# Designing a minibinder against a four helix bundle protein

The target is a four helix bundle protein from an Acidobacteriota bacterium.

Target sequence: MTHERRITDFKDLEVWRAARVLRSEMYRVAGSLPDFEKFGLASQLRRAATSVTPNIAEGFGRFGYQENIQFCRQARGSIFELRDHLTTCVDQGYLELSEAKRLDSMAQRVAQILNGYLRSTLKLKMQKES

Starting binder sequence: DELEELIEEIKEKLKNAGLSEEDVKQIIRQVKKVVDEEDIDEDDEDEIEDVAEVLMEILAEKRGESLAEFKKEFPGVEDILKELIKAFLRAKRR

Predicted structure:
């Protein structure tokens, strides 16, 4: 296998694959919370985590940079919501600080990949003769 | 026109930062095109930064450089590009 896979579907996107991993980690965290959080923080974690990947996928299905960026900005907002929820997990004693920092770094990395994806899309548009 | 004078001033800043006349012409053409074709919000600093970063990336590739190498060689160009993008956005609103 060479350096880069051909992009033919949203599942081929590095950003989508990274967001999928983040989603799995957030589900694990949500499942580890006390029962009284089932409809509180655990529910909010799952909701935000499952918002990231479909927004990336829907943005991929749009042809214009501005339409794509709208959905990707929503995905980014959900990533930042997850980062806030991690601080709550630490404050309530649900996560060790070191684990929360690891997960926060993962979330930040997904946001970085997302920004790069958007810039690559814009670059292709700017280089295209119209 | 005051806005046209601002754009000319910014073009001189780009030349003084070390960019060639050809590079400056390319930047002007590409900024005008993207501002005309995209609905960029003048108040959205992240979007303006994205345009500036992409412009620098395109110029870096033309020169056979990474974006990091380009930024090191031409410090301050990013800020000048953001100023230019904002000037064109204001011109479009008129």

All structures and binding outcomes here are computed predictions, not laboratory measurements.

## Trial 1

What does K33->L/E53->D do to the starting binder, the first parent?

Result: The variant is predicted to bind worse. In the parent, K33 on helix 2 only grazes target K125, K128, E129 and S130, and E53 on helix 3 just reaches target R119. The variant cannot be placed reliably on the target, and such faint contacts do not explain why.

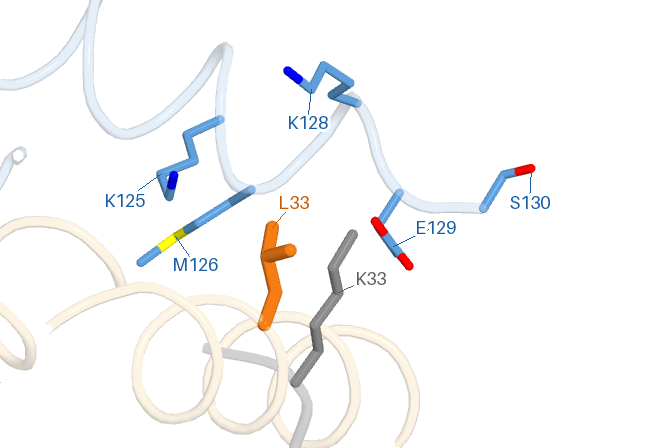
Binder K33->L, with the old side chain in gray, the new one in orange, and target K125, M126, K128, E129 and S130 in blue. Here and below, any dashes link polar atoms that lie close in one sampled model; some don't hold up in repeat predictions, and the text doesn't count them.

## Trial 2

How does the binder respond to I58->E in helix 3?

Result: It is predicted to bind worse. I58 rests against target K123 and Q127, whereas the glutamate variant has no dependable binding geometry. Although glutamate could in principle pair with lysine, this position seems to prefer a nonpolar group lying along the carbon stems of those side chains.

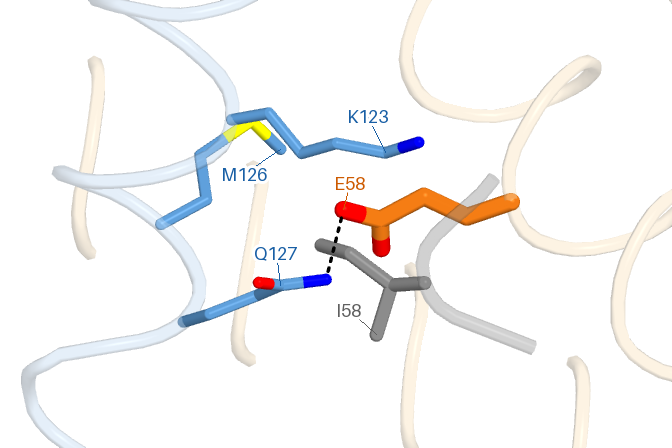
Binder I58->E beside target K123, M126 and Q127.

## Trial 3

What follows from E38->L/E47->M, in a binder loop and helix 3 respectively?

Result: This design is predicted to bind better and becomes the parent. Binder E38 forms a salt bridge with target K125; L38 instead lies against Q66, I69 and K125. Binder E47 hydrogen-bonds to target Q66, while M47 settles against R73 and L118.

Elsewhere, binder Q30 meets target M126, and binder D50 gains a salt bridge with target R76 and contact with L118. Covering the target's nonpolar I69 and L118 plausibly outweighs the lost polar bonds, though neither mutation can be credited alone.

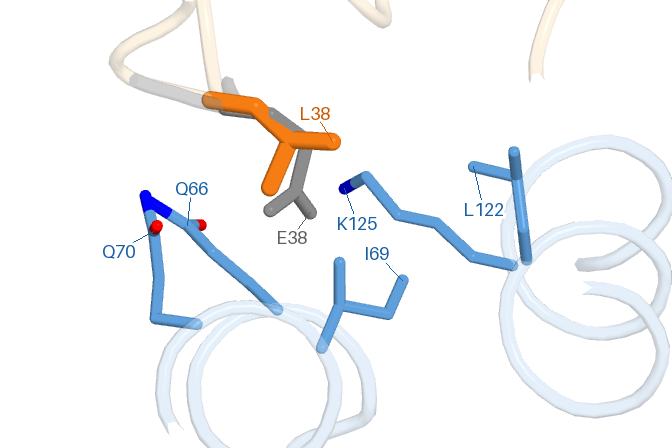
Binder E38->L near target Q66, I69 and K125, with the old binder overlaid on the new pose.

## Trial 4

How does L38->Y/M47->Q/I58->S/E61->D compare with this parent?

Result: It is predicted to bind far worse. The mutations disturb binder L38 against target Q66, I69 and K125, binder M47 against R73 and L118, binder I58 against M126 and Q127, and the salt bridge from binder E61 to K123. No trustworthy complex emerges, perhaps because so much nonpolar surface turns polar at once.

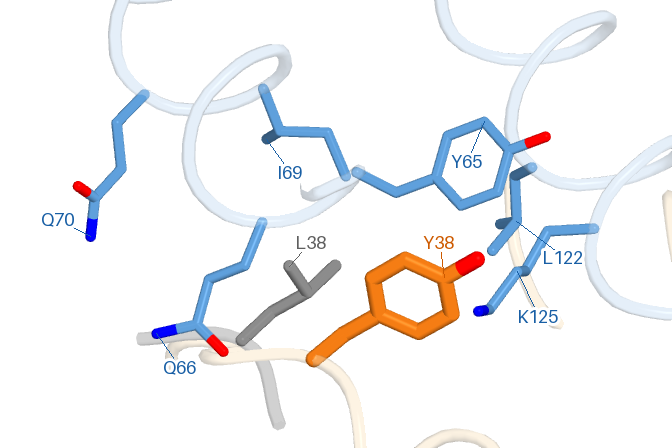
Binder L38->Y among target Y65, Q66, I69 and K125.

## Trial 5

What is the effect of D46->L/M47->Q, at neighboring positions in helix 3?

Result: The binder is predicted to bind worse. Position 46 stays marginal, brushing target R76 and F80 as aspartate and R73 as leucine. Binder Q47 hydrogen-bonds to target Q66, giving up methionine's contact with R73 and L118.

The binder's loop gains contacts with target Y65 and Q66, but binder Q30 lets go of target M126 and binder E37 loses its packing with K125. Losing methionine's nonpolar contact is a plausible cause, though it is not isolated.

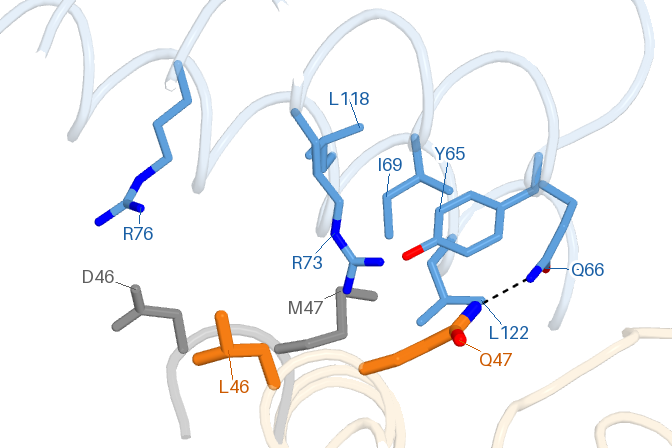
Binder D46->L/M47->Q with target Q66, R73, R76 and L118.

## Trial 6

Does R29->Q in helix 2 change the prediction?

Result: The variant is predicted to bind about as well, and the parent is kept. Binder R29 only skims target S130, and Q29 makes no lasting contact, so the position appears peripheral.

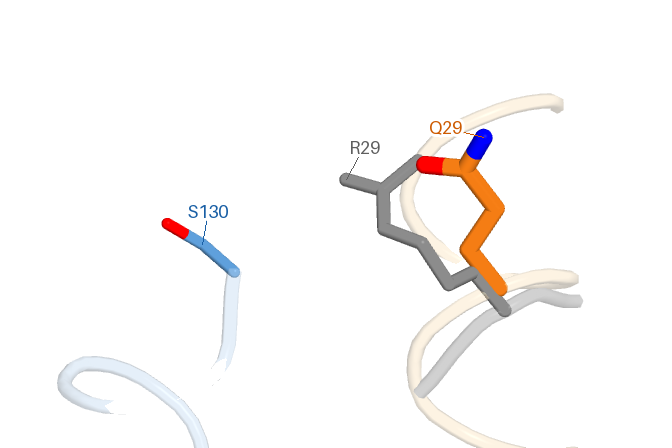
Binder R29->Q and target S130.

## Trial 7

What happens with L38->Q/M47->W/V54->Y/E61->Y?

Result: This combination is predicted to bind far worse. In the parent, V54 nestles among target R119, L122, K123 and M126, where tyrosine may be too large. The nonpolar contacts of binder L38 and M47 are also at stake, and Y61 cannot form E61's salt bridge with target K123. The variant's placement is uncertain, and the causes cannot be separated.

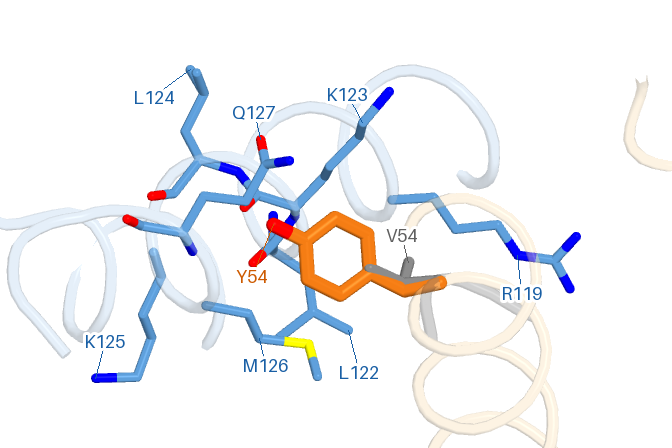
Binder V54->Y near target R119, L122, K123 and M126, with the variant overlaid on the parent's pose.

## Trial 8

How does Q30->G/D39->E/V54->L/E61->Y fare?

Result: It is predicted to bind far worse, with no reliable arrangement on the target. Glycine removes the binder Q30 side chain, which hydrogen-bonds to the backbone of target M126, and may loosen helix 2. Binder D39 bonds to target R73 through backbone, which glutamate could in principle preserve. As in trial 7, binder V54 grows and E61 loses its charge, making both suspects without isolating either.

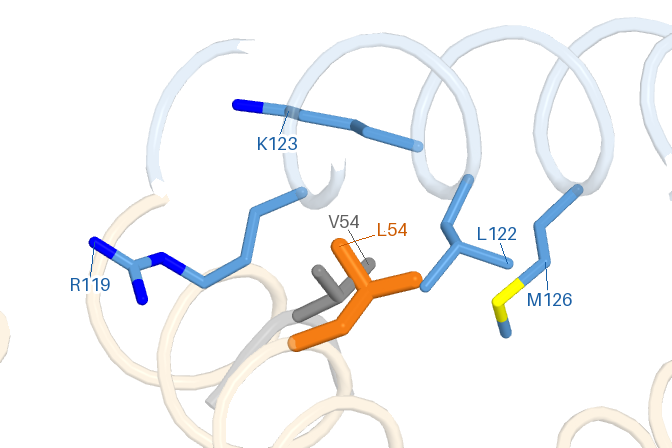
Binder V54->L amid target R119, L122, K123 and M126.

## Trial 9

What comes of shortening an acidic side chain in helix 2 with E37->D?

Result: The design is predicted to bind better and is carried forward as the parent. Like E37, binder D37 has a backbone hydrogen bond to target Q66 and both touches and ion-pairs with K125. It adds close contact with Q66, while binder D46 now leans on target R76. A snugger fit may account for the gain, despite D37 lying near the like charge of target E129.

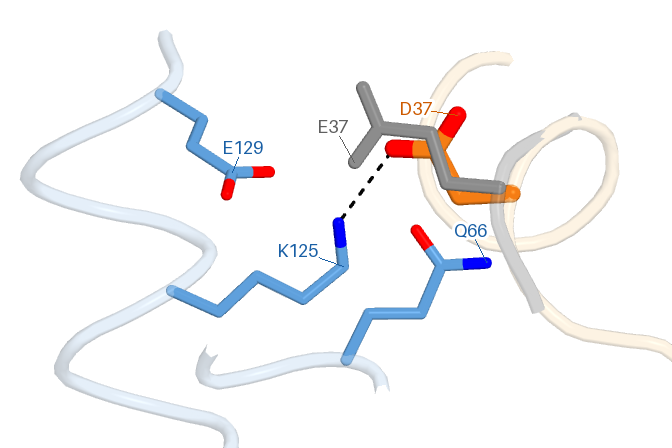
Binder E37->D with target Q66, K125 and E129.

## Trial 10

What does the loop mutation D44->I do?

Result: The variant is predicted to bind far worse. Binder D44 forms a salt bridge with target R73, whereas I44 finds no steady partner. The backbone hydrogen bond from binder D39 to R73 also disappears, suggesting that the charge pair helps position the loop. Relief of the like-charge approach between binder D37 and target E129 evidently does not compensate.

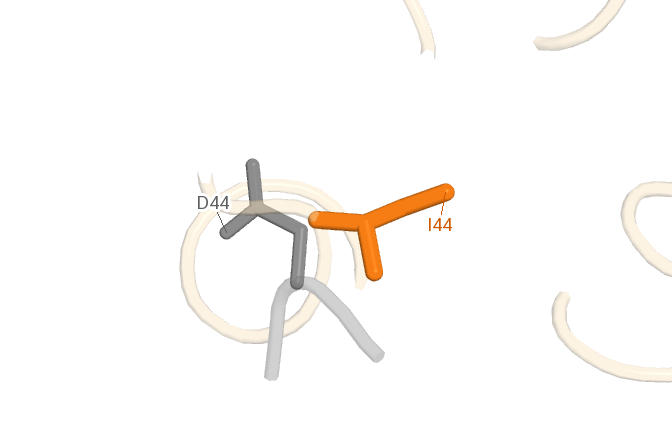
Binder D44->I, with the old binder overlaid on the new pose and no target residue near enough to draw.

## Trial 11

Where does Q30->M/D39->K/M47->F/K82->Y leave the binder?

Result: It is predicted to bind worse. Binder M30 touches target M126 but lacks glutamine's hydrogen bond to that residue's backbone. Binder K39 keeps the backbone bond to target R73, F47 extends beyond R73 to target I69 and L122, and binder position 82 stays off the interface.

Meanwhile, binder D46 loses its contact with target R76, and binder I58 its contact with M126. The larger ring may shift the fit, but any of the mutations could contribute.

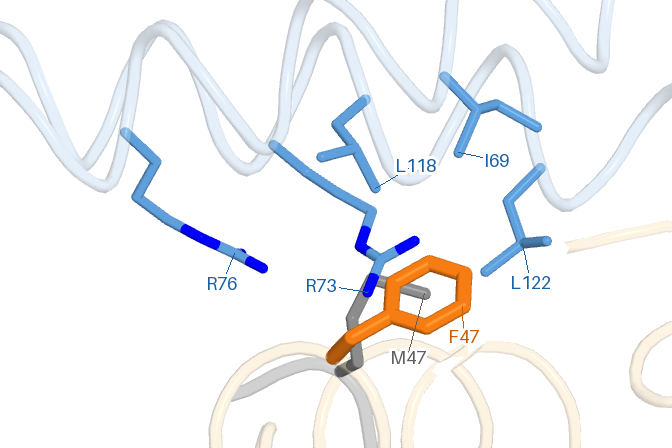
Binder M47->F near target I69, R73, L118 and L122.

## Trial 12

How is binding affected by I40->V in the binder's loop?

Result: The valine variant is predicted to bind worse. Either side chain makes only glancing contact with target R73. Binder M47 gains contact with target I69, while binder D46 slips off R76. The contacts offer no clear explanation, though isoleucine may help support the loop's shape.

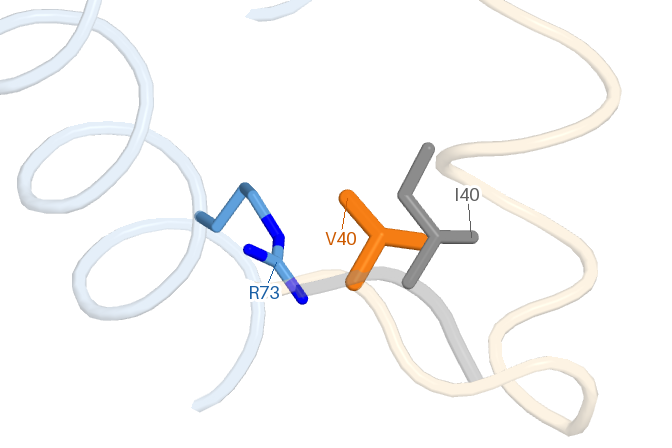
Binder I40->V beside target R73.

## Trial 13

What if the loop carries D44->P?

Result: This binder is predicted to bind far worse. P44 merely brushes target R73, where aspartate forms a salt bridge, and binder L38 loses contact with target Q66. As with isoleucine, the missing charge is a likely cause, and proline's constrained backbone may add to the cost.

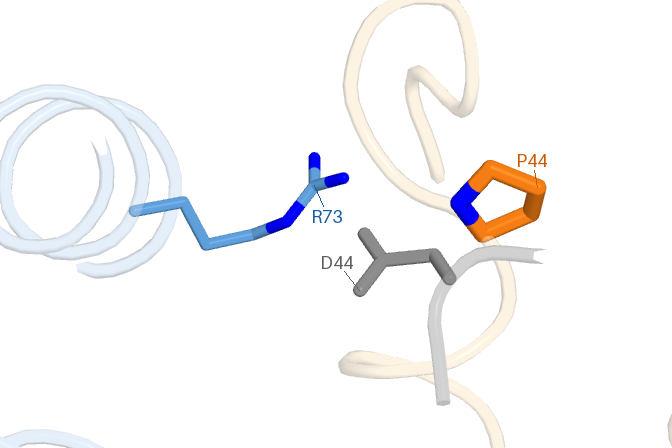
Binder D44->P next to target R73.

## Trial 14

What is the outcome of L38->Y/D39->Y/V54->E/E61->P?

Result: The variant is predicted to bind far worse, and its position on the target is unresolved. Bulky rings replace binder L38, which lies against target Q66 and I69, and binder D39, which has a backbone bond to R73. E54 brings a charge to valine's place beside nonpolar target L122 and M126. P61 gives up glutamate's bonds to target K123 and Q127 and may distort helix 3. Any of these could matter.

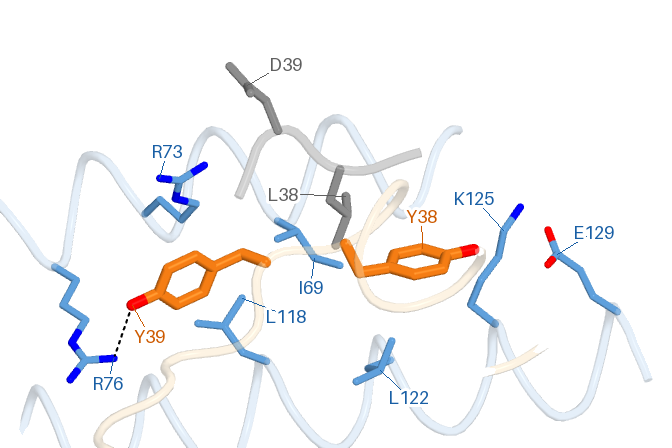
Binder L38->Y/D39->Y with target I69, R73, L122 and K125.

## Trial 15

What does L38->K do on its own?

Result: With lysine here, the design is predicted to bind far worse. Binder L38 sits against target Q66 and I69, but K38 holds no stable contact. Neighboring D37 also loses its backbone bond to target Q66 and its packing with K125. A positive charge probably suits neither the nonpolar I69 nor the basic target surface around it.

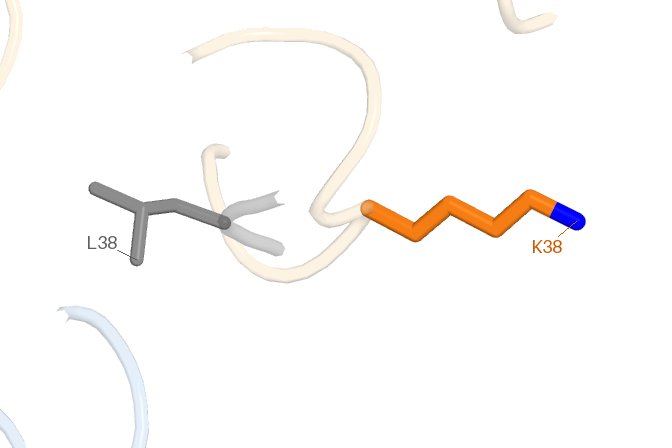
Binder L38->K, with the old binder superimposed on the new pose and no target residue within drawing range.

## Trial 16

How does D46->Q/E53->Y/E57->D/A68->E compare with the parent?

Result: It is predicted to bind better and takes over as the parent. Binder Q46 retains the contact with target R76, and Y53 the contact with target R119, so neither position appears to need a negative charge. Where binder E57 hardly reaches target K123, D57 lies against it and forms a salt bridge. Binder position 68, in helix 4, has no lasting target contact either way. The new ion pair is a plausible source of the gain, but D57 is not tested alone.

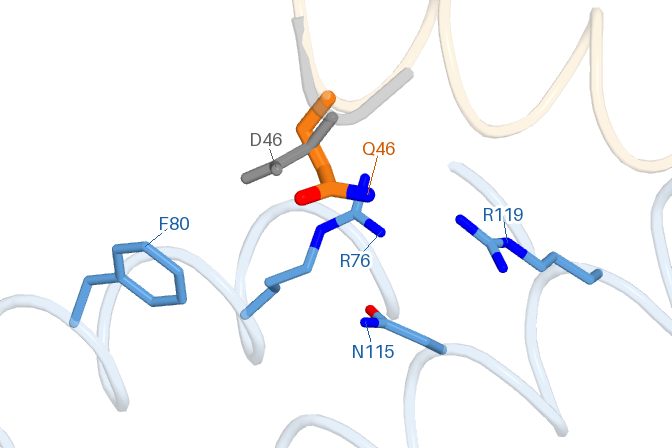
Binder D46->Q near target R76, F80, N115 and R119.

## Trial 17

What follows from D44->S/Y53->H/I58->T/E61->A?

Result: The design is predicted to bind far worse, with no credible docked structure. It removes the charges through which binder D44 and E61 pair with target R73 and K123. Threonine offers less nonpolar surface than I58 presents to target K123, M126 and Q127, and histidine gives target R119 a smaller ring. These losses may well add up.

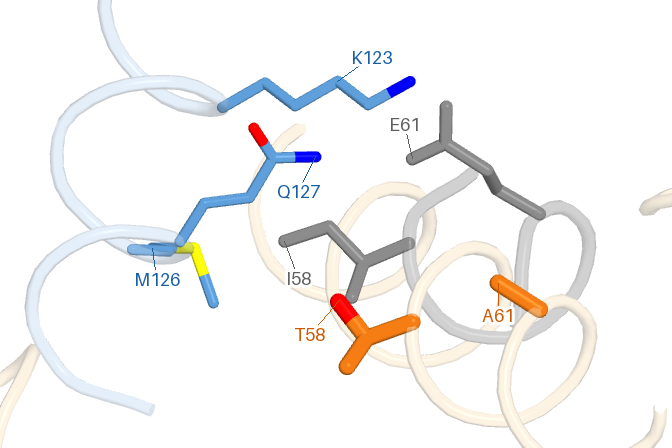
Binder I58->T/E61->A with target K123, M126 and Q127.

## Trial 18

What happens when helix 3 carries D50->R/V51->S?

Result: The binder is predicted to bind far worse. Its D50 ion-pairs with target R76 and R119 and touches L118, while its V51 rests on target M126. The variant cannot be docked with confidence. Arginine probably repels the target's arginines, and serine is a poor partner for methionine, but their shares are unknown.

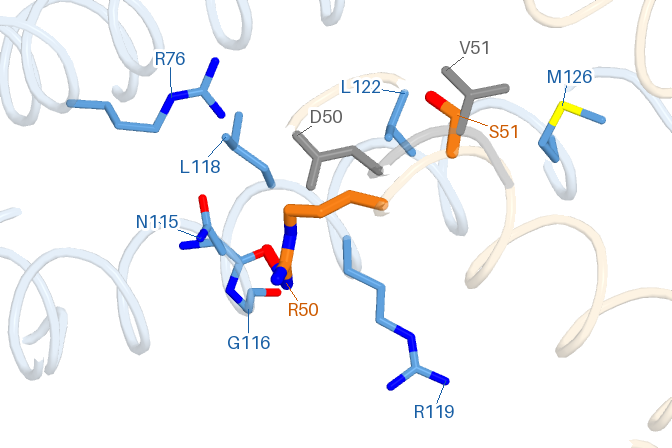
Binder D50->R/V51->S among target R76, L118, R119 and M126.

## Trial 19

How does the design respond to D44->A?

Result: It is predicted to bind worse. Binder A44 scarcely reaches target R73, and the salt bridge is gone. Binder L38 gains contact with target K125, while binder I58 loses M126. Isoleucine, proline and alanine all fall short here, which points to the value of aspartate's charge. Alanine may cost less because the loop accommodates it more easily.

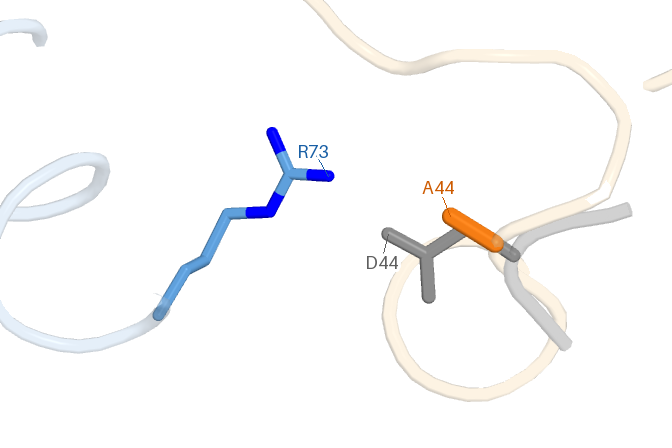
Binder D44->A and target R73.

## What the target wants from a binder

The best design is that of trial 16, which is predicted to bind far better than the start and has a confidently modelled interface. It carries E37->D/E38->L/D46->Q/E47->M/E53->Y/E57->D/A68->E.

Final binder sequence: DELEELIEEIKEKLKNAGLSEEDVKQIIRQVKKVVDDLDIDEDDEQMIEDVAYVLMDILAEKRGESLEEFKKEFPGVEDILKELIKAFLRAKRR

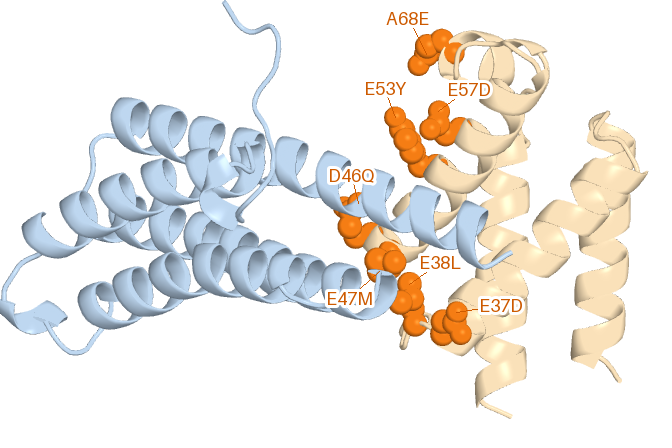
The whole final complex, with the target in pale blue, the binder in pale orange, and side chains that differ from the start as orange spheres.

The predictions favor acidic binder residues facing the target's positive charges: D37 with K125, D44 with R73, D50 with R76 and R119, and D57 and E61 with K123. Single mutations support aspartate at 37 and 44, while the others rest on contacts and combined mutations.

They also favor moderately sized nonpolar side chains between these charge pairs. Binder L38 covers target Q66 and I69, and binder M47 meets R73 and L118. Binder V34, V51, V54, L55 and I58 surround target M126, with V54 also reaching L122. Here the most direct evidence is for L38 and I58. Binder Q30, D39, Q46 and Y53 complete the interface, against target M126, R73, R76 and R119 respectively.

The predictions argue against removing the charge at binder position 44, placing lysine at 38 or glutamate at 58, and trimming I40 to valine. With less certainty, because these mutations come in groups, they also disfavor a positive charge at 50, larger residues at 54, glutamine or aromatic rings at 47, and replacing E61.